The target is a bacterial DUF1844 domain-containing protein: MDAKEEVLNREKESEENSKKRESENQIPPLKMSFSLFISSLGMQALMHLGEIVNPLTNKKEQDLKQAKQTIDILEILEQKTKGNLDKDEEQMLKNLLYEVMMKYVEKNK

The starting design is a nanobody, numbered sequentially: QVQLVESGGGLVQPGRSLRLSCAASGYYLGLYDVAWYRQAPGKQRELVASISYDGSTNYADSVKGRFTISRDNGKNTVYLQMNSLKPEDTAVYYCNVPGFDYWGQGTQVTVSS

Folding the sequences together gives this model.
Amino acid sequence: MDAKEEVLNREKESEENSKKRESENQIPPLKMSFSLFISSLGMQALMHLGEIVNPLTNKKEQDLKQAKQTIDILEILEQKTKGNLDKDEEQMLKNLLYEVMMKYVEKNK
Amino acid sequence: QVQLVESGGGLVQPGRSLRLSCAASGYYLGLYDVAWYRQAPGKQRELVASISYDGSTNYADSVKGRFTISRDNGKNTVYLQMNSLKPEDTAVYYCNVPGFDYWGQGTQVTVSS
């Protein structure tokens, strides 16, 4: 897939909305979606794996017990949503689970 | 909570460099494509550079060879390194995840002698 083409299409839609927001002096909140929910859990897992800096402390810190708990939650979500995700959601969850599981194995030696 | 914030702009002389930052909080940016746009006064917003979640990049012809988009997932941040700045690069710069209906305040870059 060509990310350039997707970016151009989404930019056209976002450009119209941005001009309206700028003229009205409003910034609408980001709508929660399944992909954002998964992404927020992914951030938590990666922070507990020490892969992402904790923005409050500015340090990479590990808590492998919390990482495992968050990974377990993601695996439960994969099971419970099977057959109910669109292609982008399914691919995002698969990619995230692969990344966090591989990092967990690496750190848990 | 869930945010995407631009920073790093400023006033610089032609030929100098700036590095812009696009930092996400509340979610993992590494799962998303990210693009930098710019808008000069009286002009339409234009795409400058994009980086996909798999690392592939794309650039507008006007900045190719001078600007570099990059990603640091450990800091949950995407960067735009802008070298050899020219007065025509003067604009407000925005980062955006394609498909999000969210635009921040942007960061002003002014290139003048």

Its CDR1 loop lies against the target's helices, with Y27, Y28, L31 and Y32 gathered around target S39. Binder V2, F100 and Y102 meet target loop residue L30, and framework G74 forms a backbone hydrogen bond with target V53. All structures and binding effects here are model predictions, and experiments might show otherwise.

Each design makes replacements in the reference, the best binder so far, which is initially the starting design.

## Design 1: Tryptophan, proline and arginine

What does Y28→W + A35→P + Y102→R do? Y28 packs against target M43, L46 and I52 and hydrogen-bonds to S39 and E99. A35 has no steady contact, and Y102 touches target I27 and L30.

Prediction: Computed affinity falls sharply, and no reliable pose emerges. Tryptophan may fit poorly, or proline may distort the fold, but the effects cannot be separated.

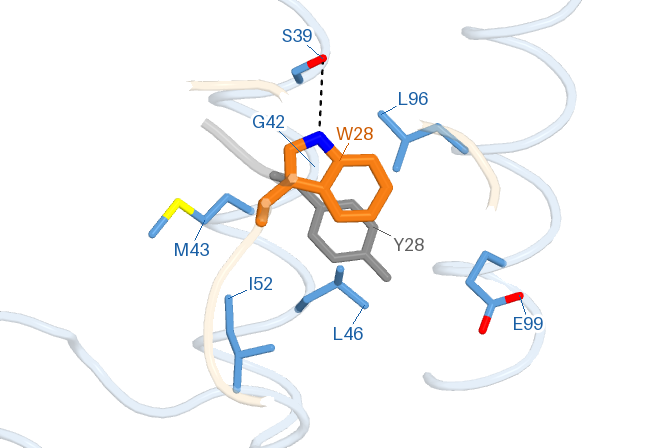
Y28→W by target M43, L46 and E99, with the old side chain gray, the new orange and the target blue. In every panel, a dashed line is a polar contact in that particular model; the text follows the consensus of the predictions, so the two can differ.

## Design 2: Smaller side chains

How does Y28→G + Y32→L + S50→G fare? Y28 reaches target M43 and E99, while Y32 bonds to the target's S35 backbone and touches S39 and M92. S50 has no steady partner.

Prediction: The set is predicted to weaken binding greatly, leaving the pose uncertain. Removing both rings probably costs too much packing.

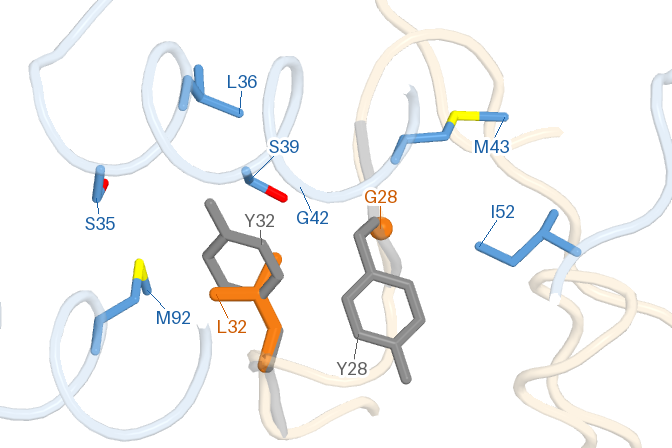
Y28→G + Y32→L, laid onto the earlier pose near target S39, M43 and M92.

## Design 3: Isoleucine at 28

Can Y28→I stand in for the tyrosine that packs against target M43, L46 and I52 and bonds to E99?

Prediction: Predicted affinity drops steeply, with no dependable pose. Hydrophobicity alone seems insufficient, as isoleucine lacks tyrosine's reach, flat ring and hydroxyl.

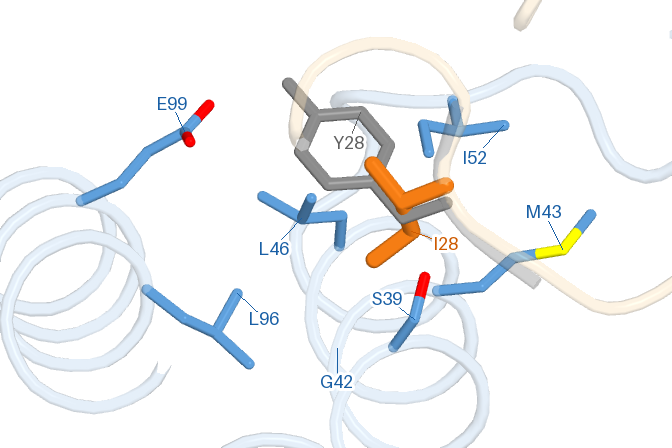
Y28→I, laid onto the earlier pose near target M43, I52 and E99.

## Design 4: Charges in CDR3

What follows from G99→K + F100→I + Y102→D? G99 has no steady contact, F100 rests on target L30 and L36, and Y102 on target I27 and L30.

Prediction: Predicted affinity rises, and this becomes the reference. In a shifted pose, K99 forms a salt bridge with target D88, I100 keeps L36 and D102 keeps L30. Binder Y32 gains a hydrogen bond to target S39 as Y28 loses one. The charge pair may help, though its share is not isolated.

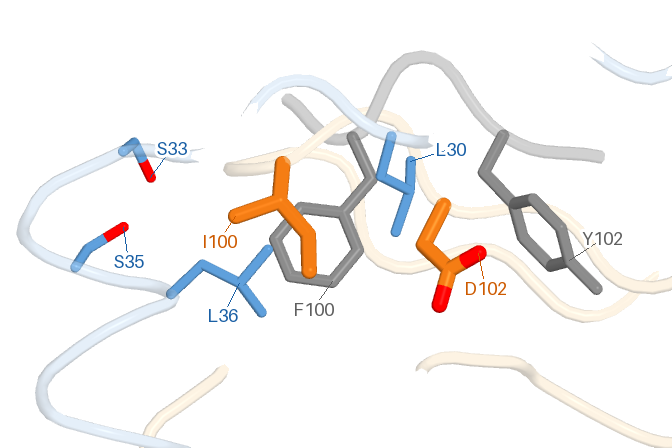
F100→I + Y102→D near target L30 and L36, with the old binder laid onto the new pose.

## Design 5: Positions 27, 31 and 98

What comes of Y27→G + L31→S + P98→R? Y27 lies on target L36 and S39, L31 touches target S39, M92 and L96, and P98 grazes target R10.

Prediction: Binding is predicted to weaken severely, and the binder cannot be placed reliably. Losing the Y27 ring, or bringing arginine near target R10, could be responsible.

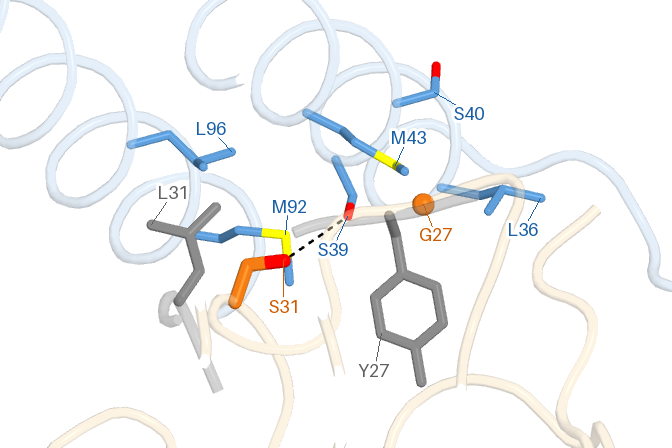
L31→S + Y27→G near target L36, S39 and M92.

## Design 6: Histidine and tyrosine

How does Y32→H + D102→Y compare? Y32 bonds to target S35 and S39 and packs against M92, while D102 touches target L30.

Prediction: Predicted affinity is about the same, so the reference stays. The pose shifts, H32 retains only target S39, Y102 touches target L30, and binder N76 meets target M43. Histidine may be an adequate ring here, unless the replacements offset each other.

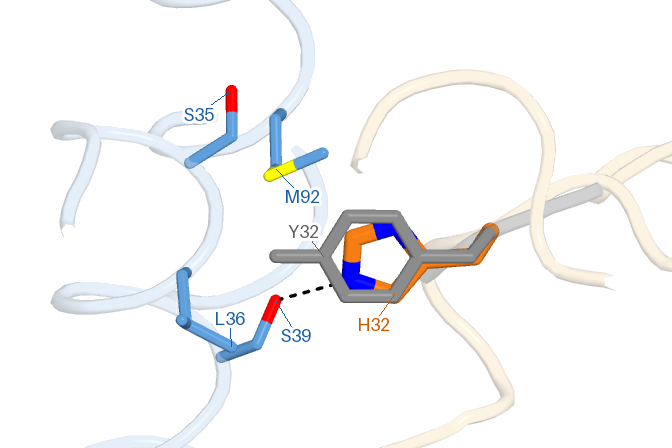
Y32→H beside target S35, S39 and M92.

## Design 7: Away from the interface

Does A35→N + S52→T matter, when neither binder residue steadily touches the target?

Prediction: The pair is predicted to strengthen binding and joins the reference. The pose shifts, but neither new residue makes steady contact, so the contacts do not explain the gain. An effect on loop shape is possible.

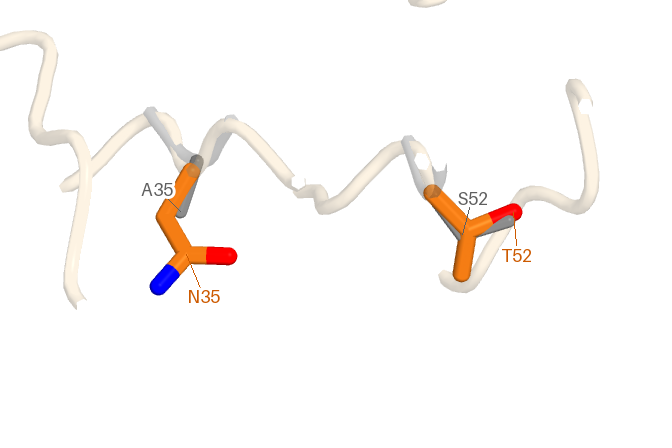
A35→N + S52→T, with the old binder laid onto the new pose and no target residue close enough to draw.

## Design 8: Nonpolar residues in CDR1

What is the effect of G26→L + Y27→F + Y32→I? G26 skims target S40 and M43, Y27 covers target L36 and S39, and Y32 engages target S35, S39 and M92.

Prediction: Modelled affinity falls a long way. In a shifted pose, L26 and F27 keep their predecessors' contacts, but I32 only brushes target S39 and M92, and binder L31 leaves S39. Poorer packing at 32 is a plausible cause.

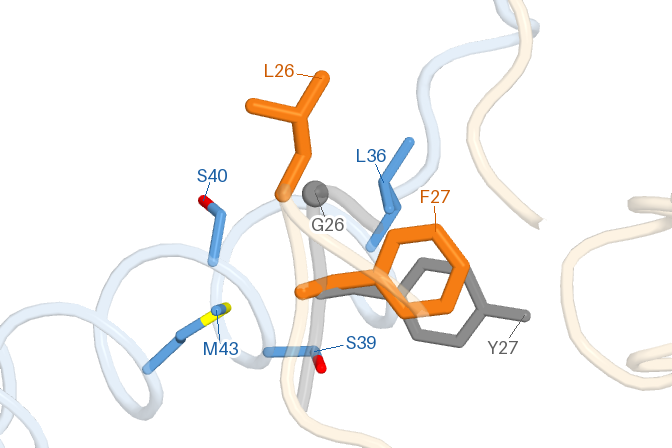
Y27→F + G26→L near target L36, S40 and M43.

## Design 9: Alanine at 31

What happens with L31→A, which trims a side chain touching target S39, M92 and L96?

Prediction: Predicted affinity rises, and A31 is carried forward. Alanine keeps only target M92, but the pose shifts and binder Y28 now reaches target L96. The smaller residue probably gives the tyrosine room to settle.

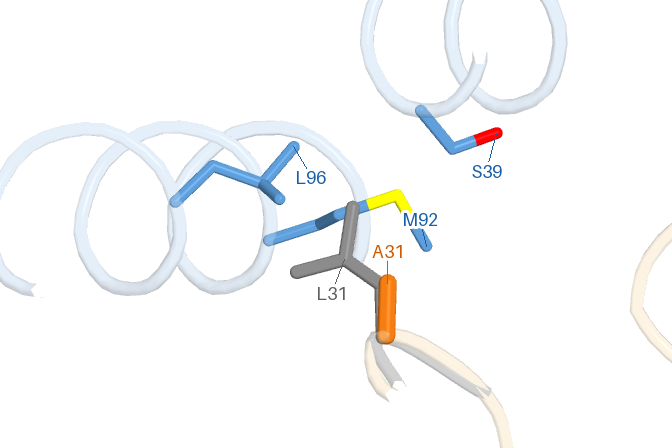
L31→A near target S39, M92 and L96, with the old binder laid onto the new pose.

## Design 10: Leucine and arginine

Where does Y32→L + P98→R lead? Y32 bonds to the target's S35 and L36 backbone and to S39, and packs against M92. P98 lightly touches target R10.

Prediction: The pair is predicted to weaken binding substantially. L32 retains only target M92 and R98 finds no steady partner, although binder A31 gains target L96. Leucine may fill the ring's space poorly, and losing proline may loosen CDR3.

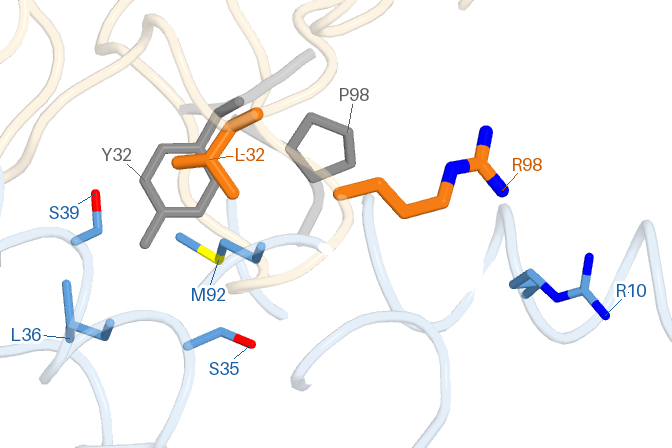
Y32→L + P98→R near target R10, S39 and M92.

## Design 11: Threonine at 28

How does Y28→T affect a position that now touches target M43, L46, I52, L96 and E99?

Prediction: Predicted affinity falls sharply. T28 keeps the backbone bond to target S39 and packs against S39 and M43, but loses L46, I52, L96 and E99. Threonine has a hydroxyl, yet is apparently too short to span this site.

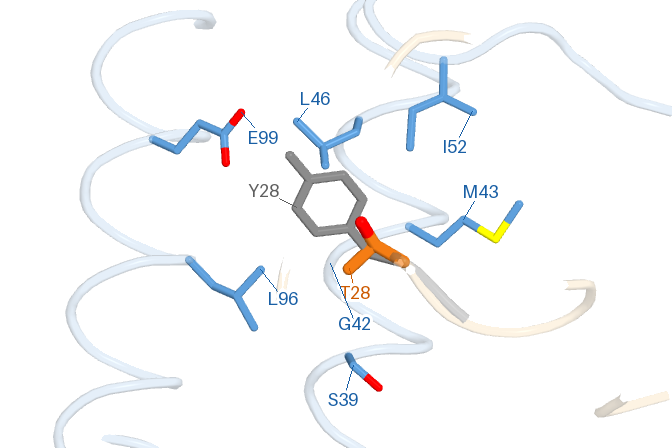
Y28→T among target S39, M43, L96 and E99.

## Design 12: The adjacent tyrosines

What about Y27→A + Y28→H? Y27 rests on target L36 and S39, and Y28 extends across target M43 and L96 to E99.

Prediction: A large loss of affinity is predicted, with no trustworthy pose. Histidine is shorter and more polar than tyrosine, and alanine offers little packing, so either could contribute.

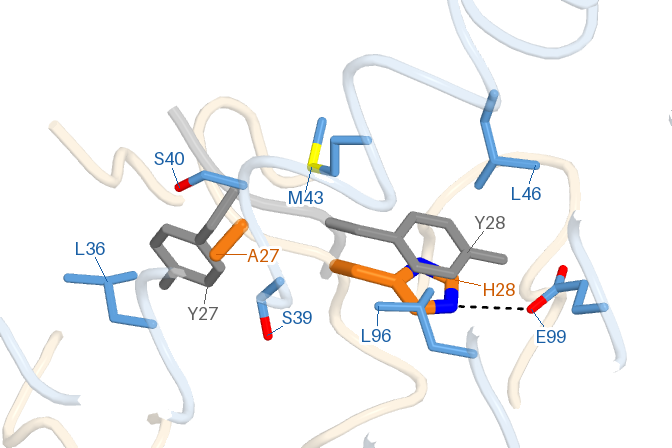
Y28→H + Y27→A near target L36, M43 and E99.

## Design 13: Serine and alanine

What does Y28→S + P98→A bring? Y28 occupies the hydrophobic patch around target M43, while P98 just reaches target R10.

Prediction: Computed affinity is far lower, and the pose is unresolved. Serine probably leaves the patch unfilled, as threonine did, though the lost proline may also count.

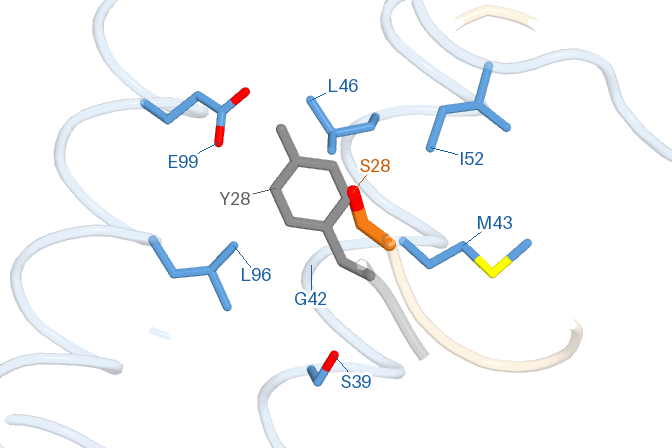
Y28→S near target M43, L46 and E99.

## Design 14: Arginine at 26

Does G26→R change a position that only skims target S40 and M43?

Prediction: Predicted affinity holds roughly level, and G26 stays. The R26 backbone bonds to target S40. Binder Q3 picks up target L30 as V2 loses L30 and L36, so gains and losses may cancel.

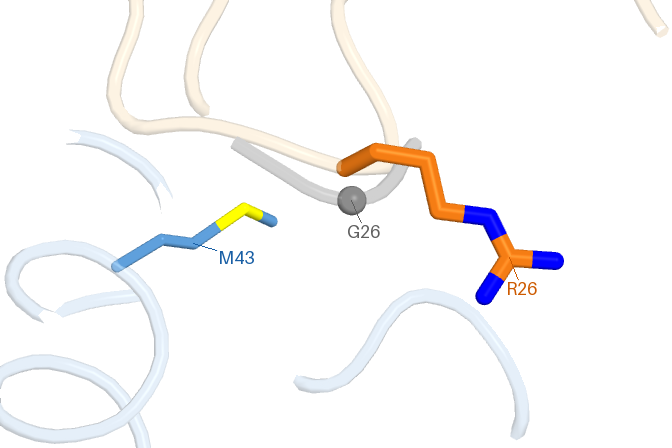
G26→R beside target M43.

## Design 15: Hydrophobic replacements

How does A31→L + Y32→F + I100→V do? A31 touches target M92, Y32 bonds to target S35, L36 and S39, and I100 contacts target L36.

Prediction: The set is predicted to weaken binding. F32 packs against target S35, S39 and M92 without hydrogen bonds, and V100 keeps L36. L31 reclaims target S39 and L96 while Y28 loses L96, reversing the change in design 9 and suggesting that leucine crowds the tyrosine.

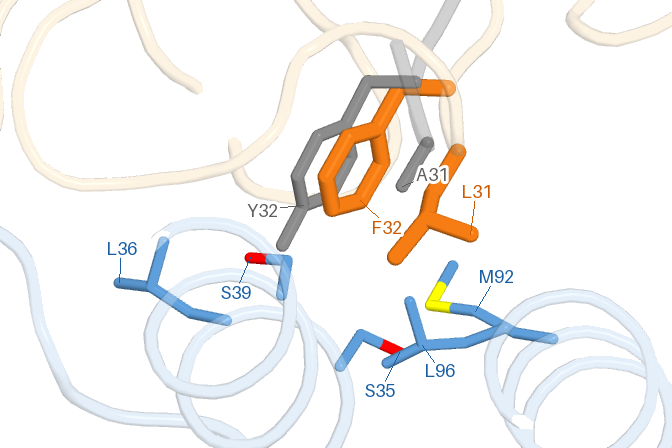
Y32→F + A31→L near target S39, M92 and L96.

## Design 16: Serine and arginine

What results from G26→S + Y32→R? G26 sits lightly by target S40 and M43, and Y32 both bonds and packs around target S39.

Prediction: Predicted affinity falls heavily. Yet R32 bonds to target S35 and S39 and touches M92, and the S26 backbone bonds to target S40. Binder V2 loses target L30 and L36, as it did harmlessly in design 14. Suspicion therefore falls on R32, whose flexible, charged chain may replace a ring poorly.

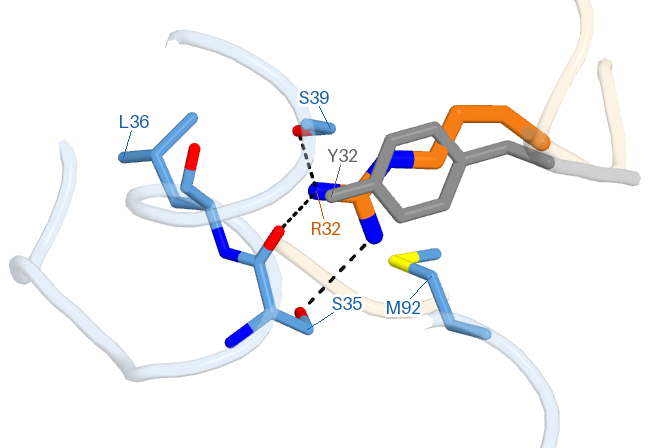
Y32→R by target S35, S39 and M92.

## Design 17: Phenylalanine at 32

What does Y32→F do alone, removing the hydroxyl from a residue that bonds to target S35, L36 and S39?

Prediction: Predicted affinity is essentially unchanged, and the reference stands. F32 loses those bonds but packs against target S35, S39 and M92, suggesting that the ring matters more than the hydroxyl. This also points to position 31 or 100 for the loss in design 15.

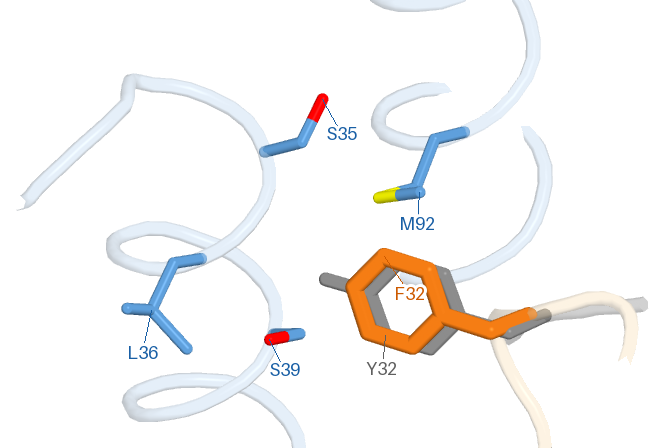
Y32→F against target S35, S39 and M92.

## Design 18: Across CDR1 and CDR3

What is the outcome of Y28→L + Y32→Q + D101→S? The tyrosines flank target S39, while D101 hydrogen-bonds to target S14 and N17 and, through its backbone, R21.

Prediction: The set is predicted to weaken binding greatly, and no convincing pose remains. Losing both rings could suffice, so the importance of D101 stays open.

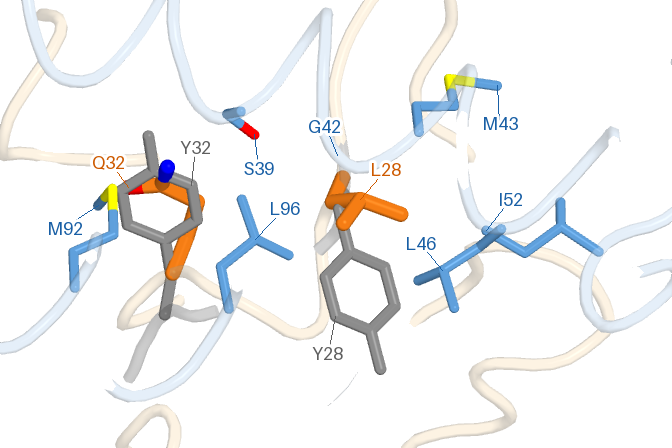
Y28→L + Y32→Q near target S39, M43 and M92.

## What this target favors

The best binder is design 9, which carries L31→A + A35→N + S52→T + G99→K + F100→I + Y102→D. Its interface is modelled with confidence, and its predicted affinity is far above the start.

Final sequence: QVQLVESGGGLVQPGRSLRLSCAASGYYLGAYDVNWYRQAPGKQRELVASITYDGSTNYADSVKGRFTISRDNGKNTVYLQMNSLKPEDTAVYYCNVPKIDDWGQGTQVTVSS

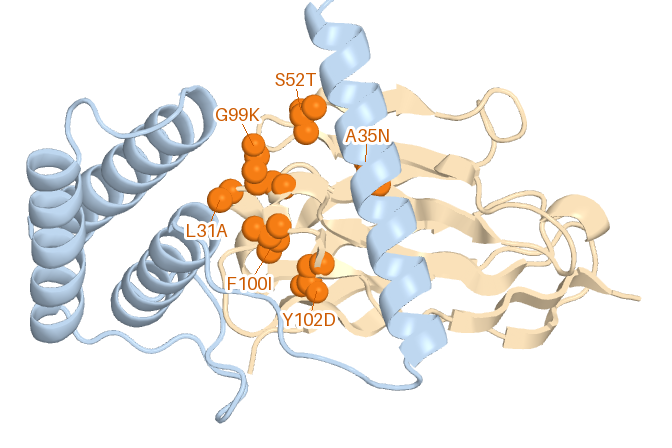
The final complex, with the target pale blue, the binder pale orange and side chains that differ from the start as orange spheres.

The predictions favor tyrosine at binder position 28, spanning target M43, L46, I52 and L96 and bonding to E99. They favor an aromatic ring at 32, against target S39 and M92, where phenylalanine serves about as well as tyrosine. Between them, alanine at 31 is preferred to leucine. Y27 covers target L36 and S39, though it was never replaced alone.

In CDR3, the favored combination has K99 pairing with target D88, I100 on target L36 and D102 by target L30. N35 and T52 are favored together, for reasons the contacts leave unclear. Binder R45, N96, D101 and W103 add polar contacts along the target helix from S14 to E22, but their individual value is untested.

The predictions argue against replacing Y28, putting nonaromatic residues at 32 or restoring bulk at 31. Designs that stripped the ring from 27 or replaced P98 also fared badly, although always alongside other replacements.